The binder covered a mostly helical surface of a DUF6471 domain-containing protein from Castellaniella. Valines, an alanine, a proline and a tyrosine formed a nonpolar patch there, bordered by arginines, lysines and the occasional glutamate.

Target sequence: MKLDTSPVRQSEMLAVVRPYVRGLIRKAMRERGVTYEELAVRLETYGIRTSENTLIQKVNRMEFSGHFLMVCLKALDVEAVDLRELDVIQTVRAKRLRVLG

The starting design was a 94-residue minibinder: SEEDVKEYVKLIKEAYKLYNAGMGPGYKKKMKEILKKLKETLPKLSEEEKKKVMKELAKLYSLEELATIMFLVKDFSGDEKLVEFMKDVMAVKL

Folding the sequences together gives this model.
């Protein structure tokens, strides 16, 4: 049952998801003091052969598979991801609707 | 003041530029300094001045870029007022 007057557009959702995912990796690295060179080393223990430059490009371009993301998070010792952060687009839409008089 | 409006926009631009430049020594400290200034500047803005800032930021940045700024503000400051203000900017963009 829908309680909203309209659904979130895919383009709006993707505009939030991409920065969230990039931030997730960058935050985990920052909090742990892990460089891309070190992440590449850790990924080898999970059977992933890659390089510092490749990781930088993948993260900057947001061009990686869900499998690759999961292994990166595992290599960074991320134990949980809070998907509730993605609710922000619905919060923003609620703020917009309140200003529509 | 008009100077506070310009300062807020300038600080957002600086934070975003620093975030995009990537991680290096002193990155976290410099970002926190910028966000501290944002925390000090936001309460100086009248409601009309906040609307000016929101319009300017919505003109400068795409929804994806505004979401990036919202997440970086949350990550580096944890300040609910700064985050809610960025959500207000995103609402203007929609």
């Amino acid at each position: 049952m829908k309680l909203d007057t309209s659904p979130v557009r895919q383009s709006e959702m993707l505009a939030v998801v991409r920065p969230y995912v990039r931030g997730l990796i960058r935050k985990a690295m920052r909090e742990r003091g892990v460089t891309y060179e070190e992440l590449a080393v850790r990924l080898e223990t999970y059977g992933i052969r890659t390089s510092e430059n490749t990781l930088i490009q993948k993260v900057n371009r947001m061009e990686f598979s869900g499998h690759f993301l999961m292994v990166c998070l595992k290599a960074l010792d991320v134990e949980a991801v809070d998907l509730r952060e993605l609710d922000v687009i619905q919060t923003v839409r609620a703020k917009r609707l309140r200003v529509l008089g | 003041s008009e100077e506070d409006v310009k300062e807020y926009v300038k600080l957002i631009k600086e934070a975003y530029k620093l975030y995009n430049a990537g991680m290096g020594p002193g990155y976290k400290k410099k970002m926190k300094e910028i966000l501290k200034k944002l925390k000090e500047t936001l309460p100086k803005l009248s409601e009309e001045e906040k609307k000016k800032v929101m319009k300017e930021l919505a003109k400068l940045y795409s929804l994806e870029e505004l979401a990036t700024i919202m997440f970086l503000v949350k990550d580096f400051s944890g300040d609910e007022k700064l985050v809610e203000f960025m959500k207000d900017v995103m609402a203007v963009k929609l």

All structures and binding effects described here were computed, not measured. Each variant was built on the running best, initially the starting design, and compared with it.

L63S/F71Q put polar side chains on the binder's fourth helix, where Leu63 had touched target Glu12 and Ala15, and Phe71 had covered target Val16, Pro19 and Tyr20. Predicted affinity fell sharply. No reliable bound arrangement emerged, probably because serine and glutamine covered the nonpolar patch poorly.

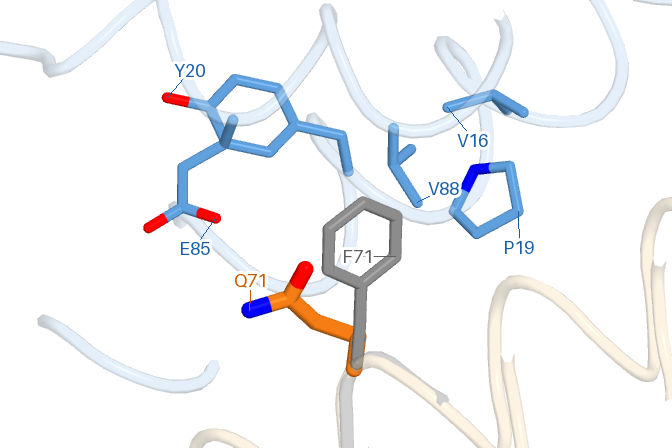
F71Q overlaid on the earlier pose near target Val16, Pro19 and Tyr20, with the old side chain gray, the new one orange and target residues blue. Here and below, any dashes link polar atoms that lie close in one sampled model; the discussion ignores those that don't recur across predictions.

In D75Q/E84R/V92M, binder Asp75 had formed salt bridges with target Lys27 and Arg30, Glu84 had paired with target Lys95, and binder Val92 had grazed target Arg96. The variant scored far below the start and could not be placed confidently. Removing acids and adding arginine opposite basic residues plausibly spoiled the charge match.

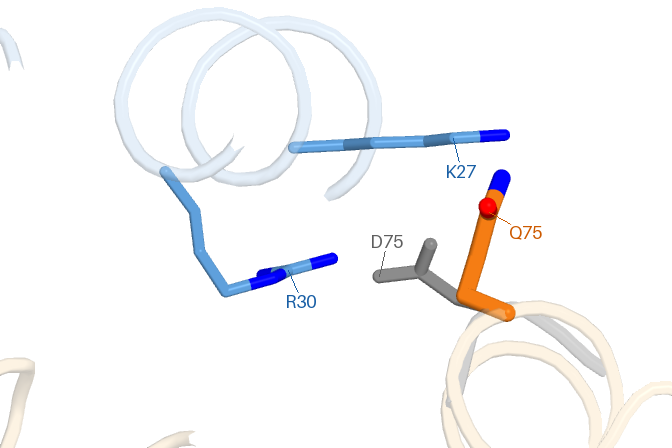
D75Q overlaid on the earlier pose, beside target Lys27 and Arg30.

K28D/S46N/F76Y changed binder Lys28, which brushed target Arg30, Phe76, which rested against it, and Ser46, a loop residue without steady contact. Predicted affinity rose, making this the running best. Asp28 and Tyr76 both met that arginine, the tyrosine adding a hydrogen bond, while binder Tyr19 and Tyr27 gained hydrogen bonds to target Arg22 and Arg26. Reversing a positive charge near arginine may have helped, though no mutation was isolated.

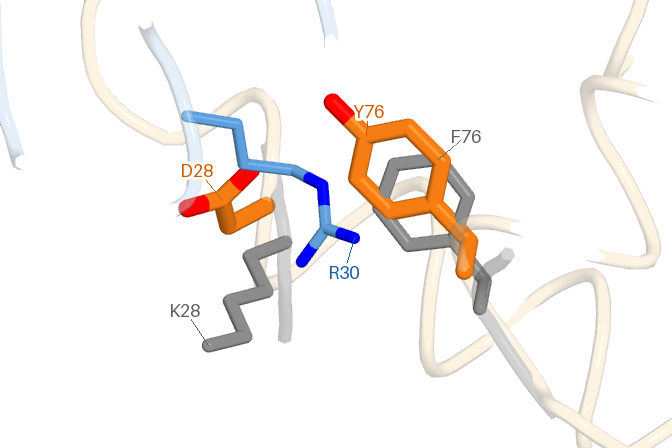
F76Y and K28D around target Arg30.

M70L/Y76L replaced binder Met70, which lay against target Val88, and the new tyrosine at target Arg30. The pair was predicted to be neutral. Leu70 scarcely reached the valine, and Leu76 touched the arginine without a hydrogen bond, hinting that the bond was dispensable.

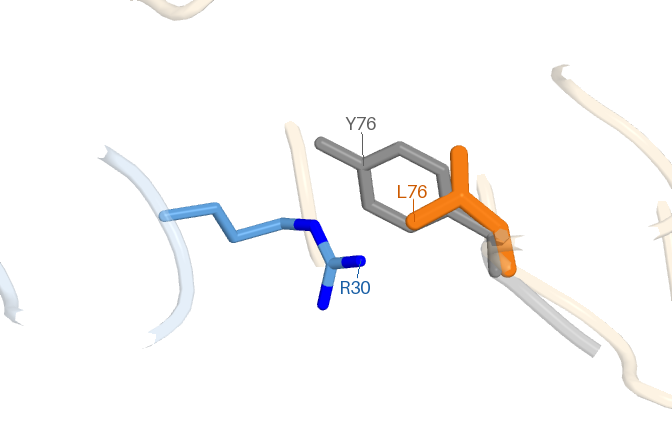
Y76L beside target Arg30.

Y76A removed the ring and hydroxyl that had engaged target Arg30. Predicted affinity held steady. Ala76 made no lasting contact, but binder Met23 now touched the arginine, perhaps compensating.

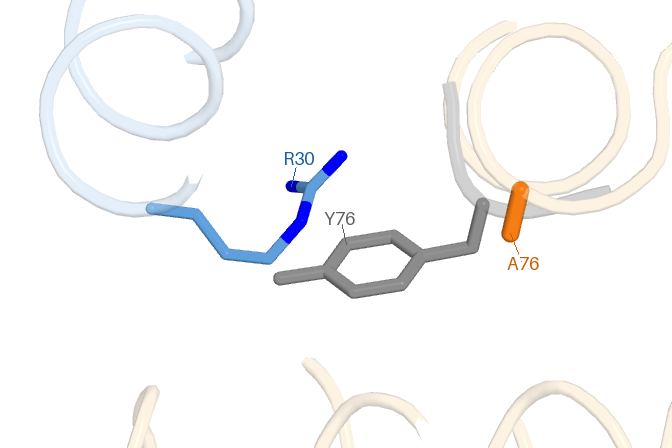
Y76A with target Arg30.

Y76N offered target Arg30 a small amide in place of the same tyrosine. It scored level with the running best. Asn76 only skimmed the arginine, again suggesting that this position contributed little.

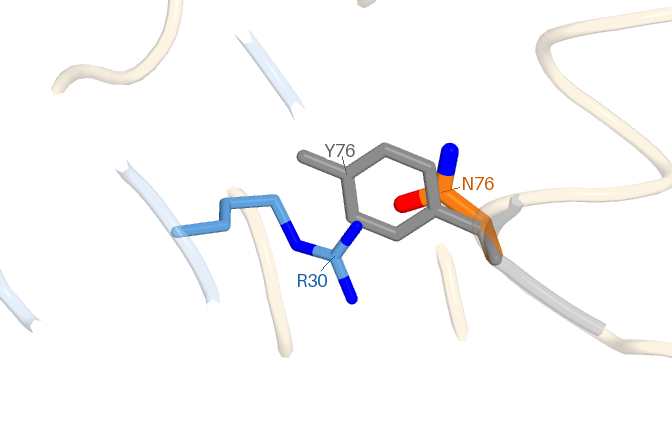
Y76N near target Arg30.

D28A/K87L/L94I altered binder Asp28, next to target Arg30; Lys87, across target Val88, Val92 and Lys95; and Leu94, against target Glu12, Val92 and Arg93. The prediction was essentially unchanged. Ala28 nearly lost contact, Leu87 left target Val88, and Ile94 traded target Glu12 for Arg96. Gains and losses may have cancelled.

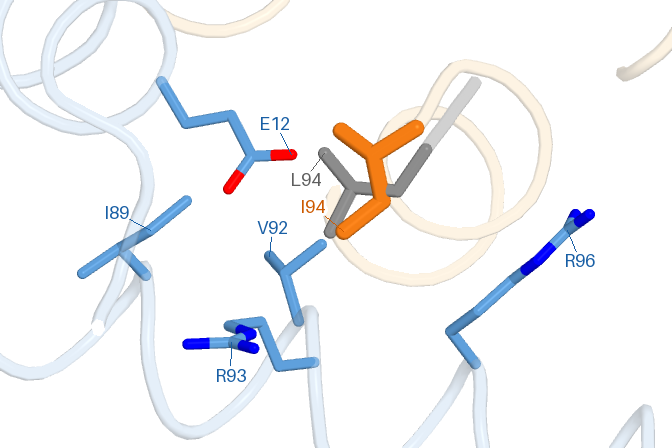
L94I among target Glu12, Val92, Arg93 and Arg96.

E84D/K87L shortened the binder acid paired with target Lys95 and again replaced the lysine lying across target Val88, Val92 and Lys95. It came out ahead in the prediction and became the running best. Asp84 kept the salt bridge, Leu87 touched target Val92 and Lys95, and binder Asp88 settled against that lysine. Leucine plausibly removed repulsion while preserving nonpolar contact, but neither mutation was tested alone.

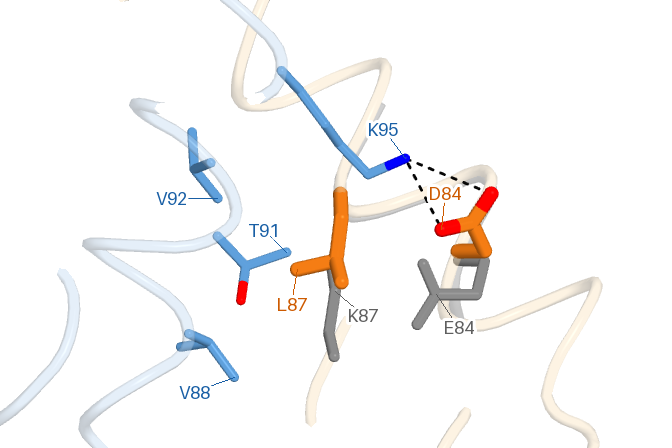
K87L and E84D facing target Val88, Val92 and Lys95.

M70F/L87A/L94V enlarged binder Met70, on target Val88, and trimmed the leucines around target Val92. Predicted binding stayed about the same. Phe70 retained its neighbor, Ala87 held only target Lys95, and Val94 gained a backbone hydrogen bond to target Arg96, while binder Lys74 lost its bridge to target Glu85. These shifts may have offset one another.

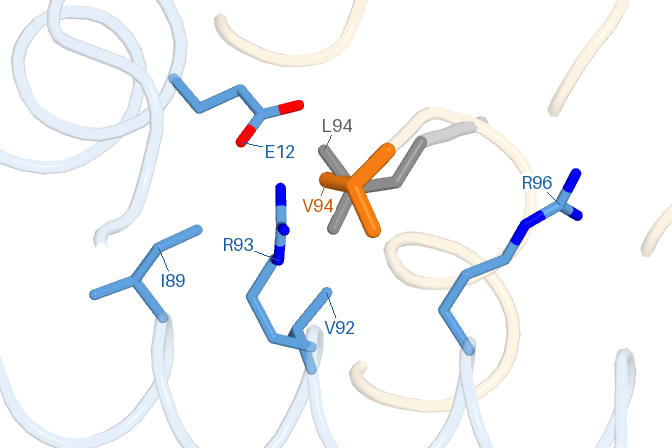
L94V near target Glu12, Val92 and Arg96.

D75Q/D84E changed the binder aspartates bridging to target Lys27 and Lys95, respectively. The variant was predicted to bind worse. Glu84 preserved its bridge, whereas Gln75 touched its lysine without pairing charges. Either the missing charge or the longer acid could have been responsible.

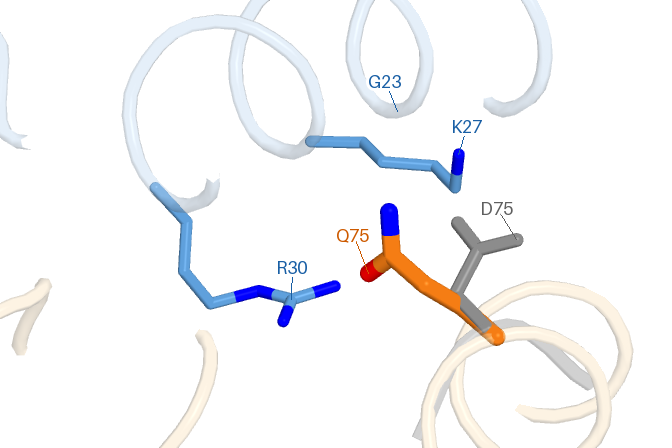
D75Q beside target Gly23, Lys27 and Arg30.

E64D/Y76S shortened binder Glu64, which spanned target Ala15, Arg18 and Pro19 and paired with that arginine, and Tyr76, at target Arg30. Predicted affinity fell. Asp64 reached only the alanine, and Ser76 had no stable partner. Given the earlier tolerance at binder position 76, lost reach at 64 seemed the likelier cause.

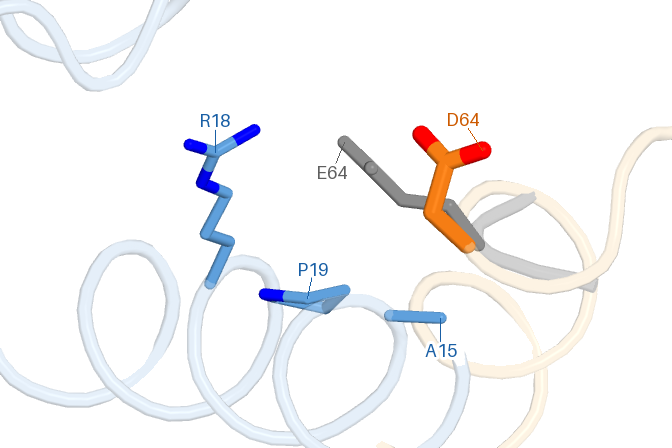
E64D opposite target Ala15, Arg18 and Pro19.

T68Y/M90Y/A91L added bulk at binder Thr68, hydrogen-bonded to target Arg22; Met90, on target Val92; and Ala91, against target Lys95 and Arg96. It came out far behind in the prediction. Tyr68 lay across target Arg18, Pro19 and Arg22, and the others kept their partners. However, binder Leu63 and Glu64 lost contacts and binder Asp75 approached the like-charged target Glu85, suggesting that the bulk displaced the fourth helix.

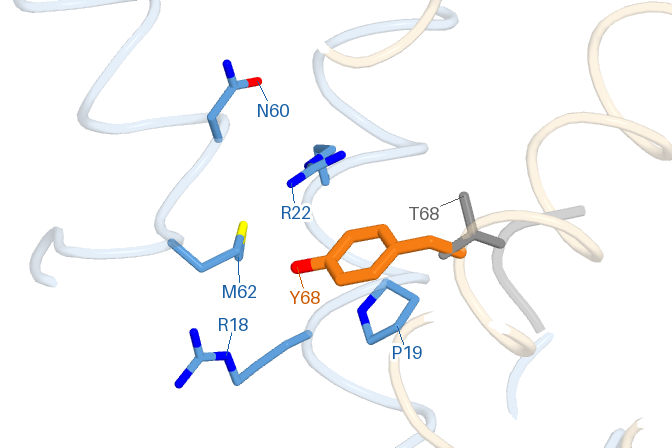
T68Y with target Arg18, Pro19 and Arg22.

L94Y replaced the binder's terminal leucine, nestled among target Glu12, Val92, Arg93 and Arg96. The mutation was predicted to be deleterious. Tyrosine kept all those neighbors and added a backbone hydrogen bond to target Arg96, so the contacts did not explain the loss.

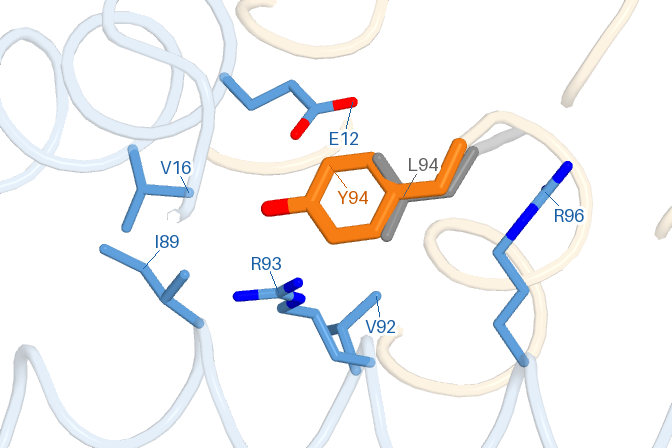
L94Y among target Glu12, Val92, Arg93 and Arg96.

M23Q/L63F changed binder Met23, against target Arg26 and Met29, and Leu63, against target Glu12 and Ala15. It scored about even with the running best. Gln23 hydrogen-bonded to target Arg30 and the Arg26 backbone, while Phe63 reached target Ala15, Val16, Ile89 and Val92. The new contacts perhaps only replaced those surrendered.

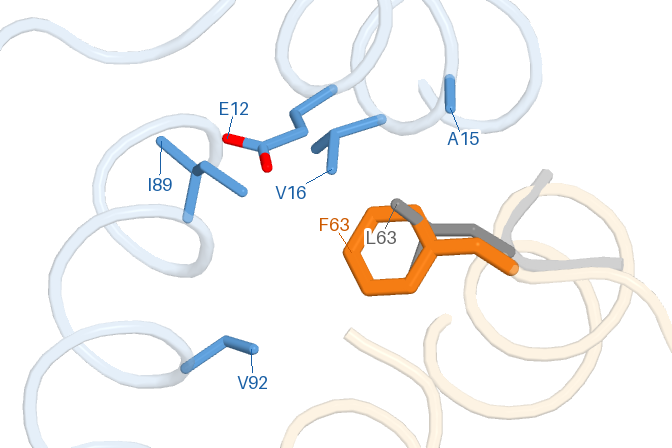
L63F near target Ala15, Val16, Ile89 and Val92.

G26E replaced a glycine in the binder's second helix that had no steady target contact. Predicted affinity rose, and the mutation was carried forward. Glu26 also lacked a steady partner, but hydrogen bonds rearranged, with binder Tyr19 gaining one to target Arg26 and binder Asn20 one to target Arg22 as others disappeared. Glutamate may have stabilized the helix or attracted the basic surface from a distance.

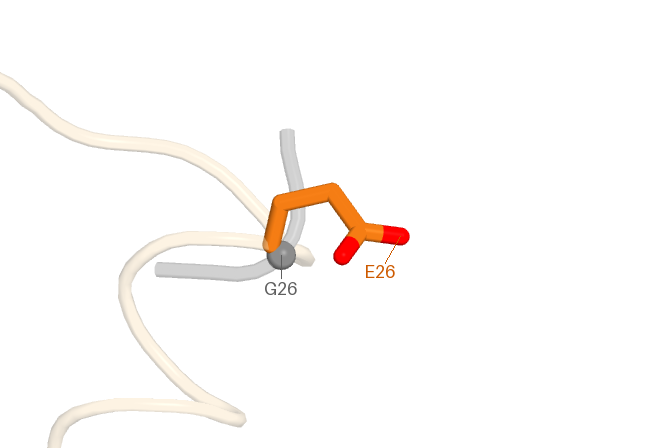
G26E, with no target residue close enough to draw.

D75N neutralized binder Asp75, which by now only grazed target Gly23, Lys27 and Arg30. Predicted affinity hardly moved. Asn75 leaned on the lysine and made a backbone hydrogen bond to the arginine. With the salt bridge already absent, there was probably little to lose.

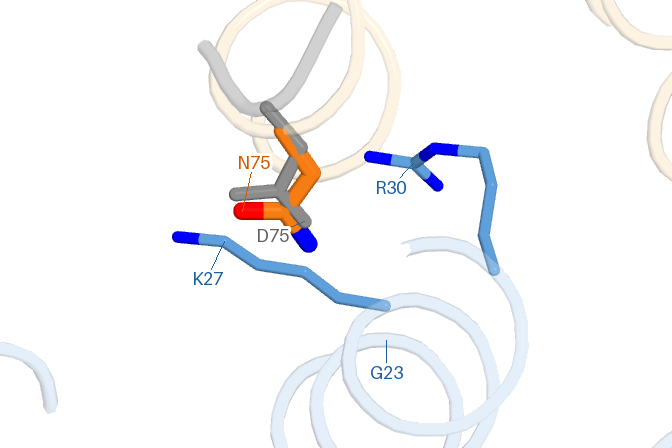
D75N beside target Gly23, Lys27 and Arg30.

E64R reversed the charge of binder Glu64, the salt-bridge partner of target Arg18. It was predicted to be neutral. Despite the nearby like charge, Arg64 covered target Ala15, Arg18, Pro19 and Met62, suggesting that length mattered more than charge here.

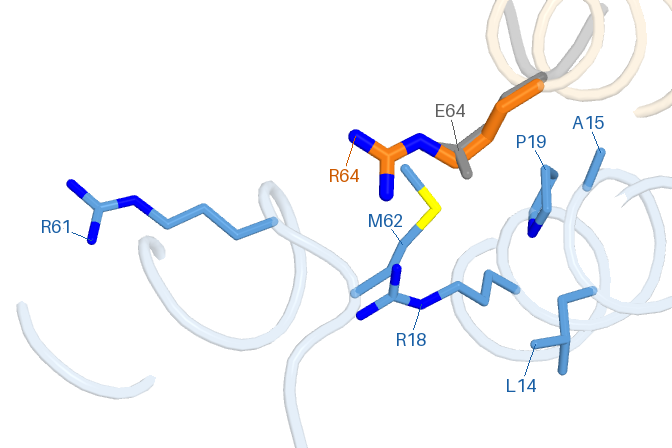
E64R with target Ala15, Arg18, Pro19 and Met62.

E64D/D84E/L94Y changed the binder acids paired with target Arg18 and Lys95, along with the leucine on target Val92. The variant scored far below the running best. Asp64 again touched only target Ala15, Glu84 kept its bridge, and Tyr94 added target Ile89, while binder Leu63, Leu87 and Asp88 lost contacts. Each mutation had appeared in a losing variant, so their costs may have accumulated.

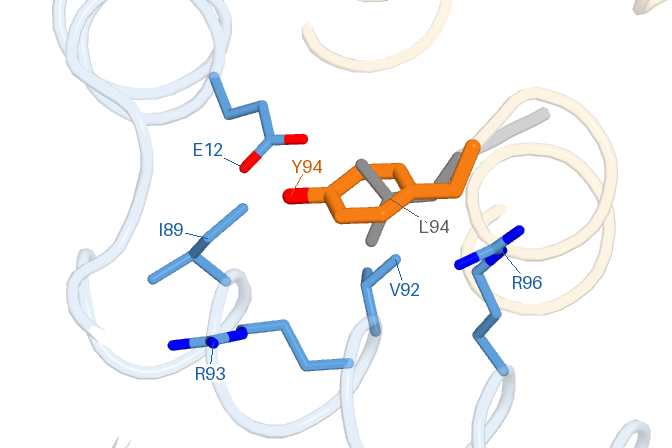
L94Y near target Glu12, Ile89, Val92, Arg93 and Arg96.

The overall best design carried G26E/K28D/S46N/F76Y/E84D/K87L and was predicted to bind far better than the start.

Final sequence: SEEDVKEYVKLIKEAYKLYNAGMGPEYDKKMKEILKKLKETLPKLNEEEKKKVMKELAKLYSLEELATIMFLVKDYSGDEKLVDFMLDVMAVKL

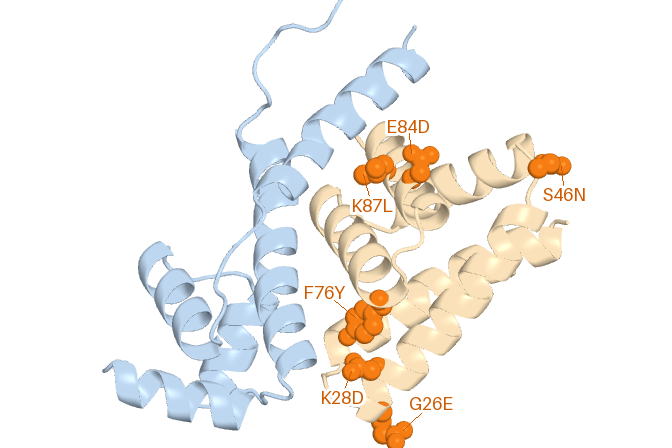
The final complex, with the target pale blue, the binder pale orange and side chains that differ from the start as orange spheres.

The predictions favored a nonpolar center on the binder: leucine or phenylalanine at 63 and Phe71 over the target's Ala15 to Tyr20 stretch, with Leu87, Met90 and an aliphatic residue at 94 around target Val92. Toward the target's basic border, they favored acidic binder residues, namely Glu26, Asp28 and Asp84, although only Glu26 showed its benefit alone. Binder position 64 appeared to need a long side chain, 76 accepted varied ones, and charge at 75 seemed dispensable once its salt bridge was gone.

The binder changes to avoid, on these predictions, were tyrosine at 94, probably aspartate at 64, and three combinations: polar residues at 63 and 71, loss of the acids at 75 and 84, and added bulk at 68, 90 and 91.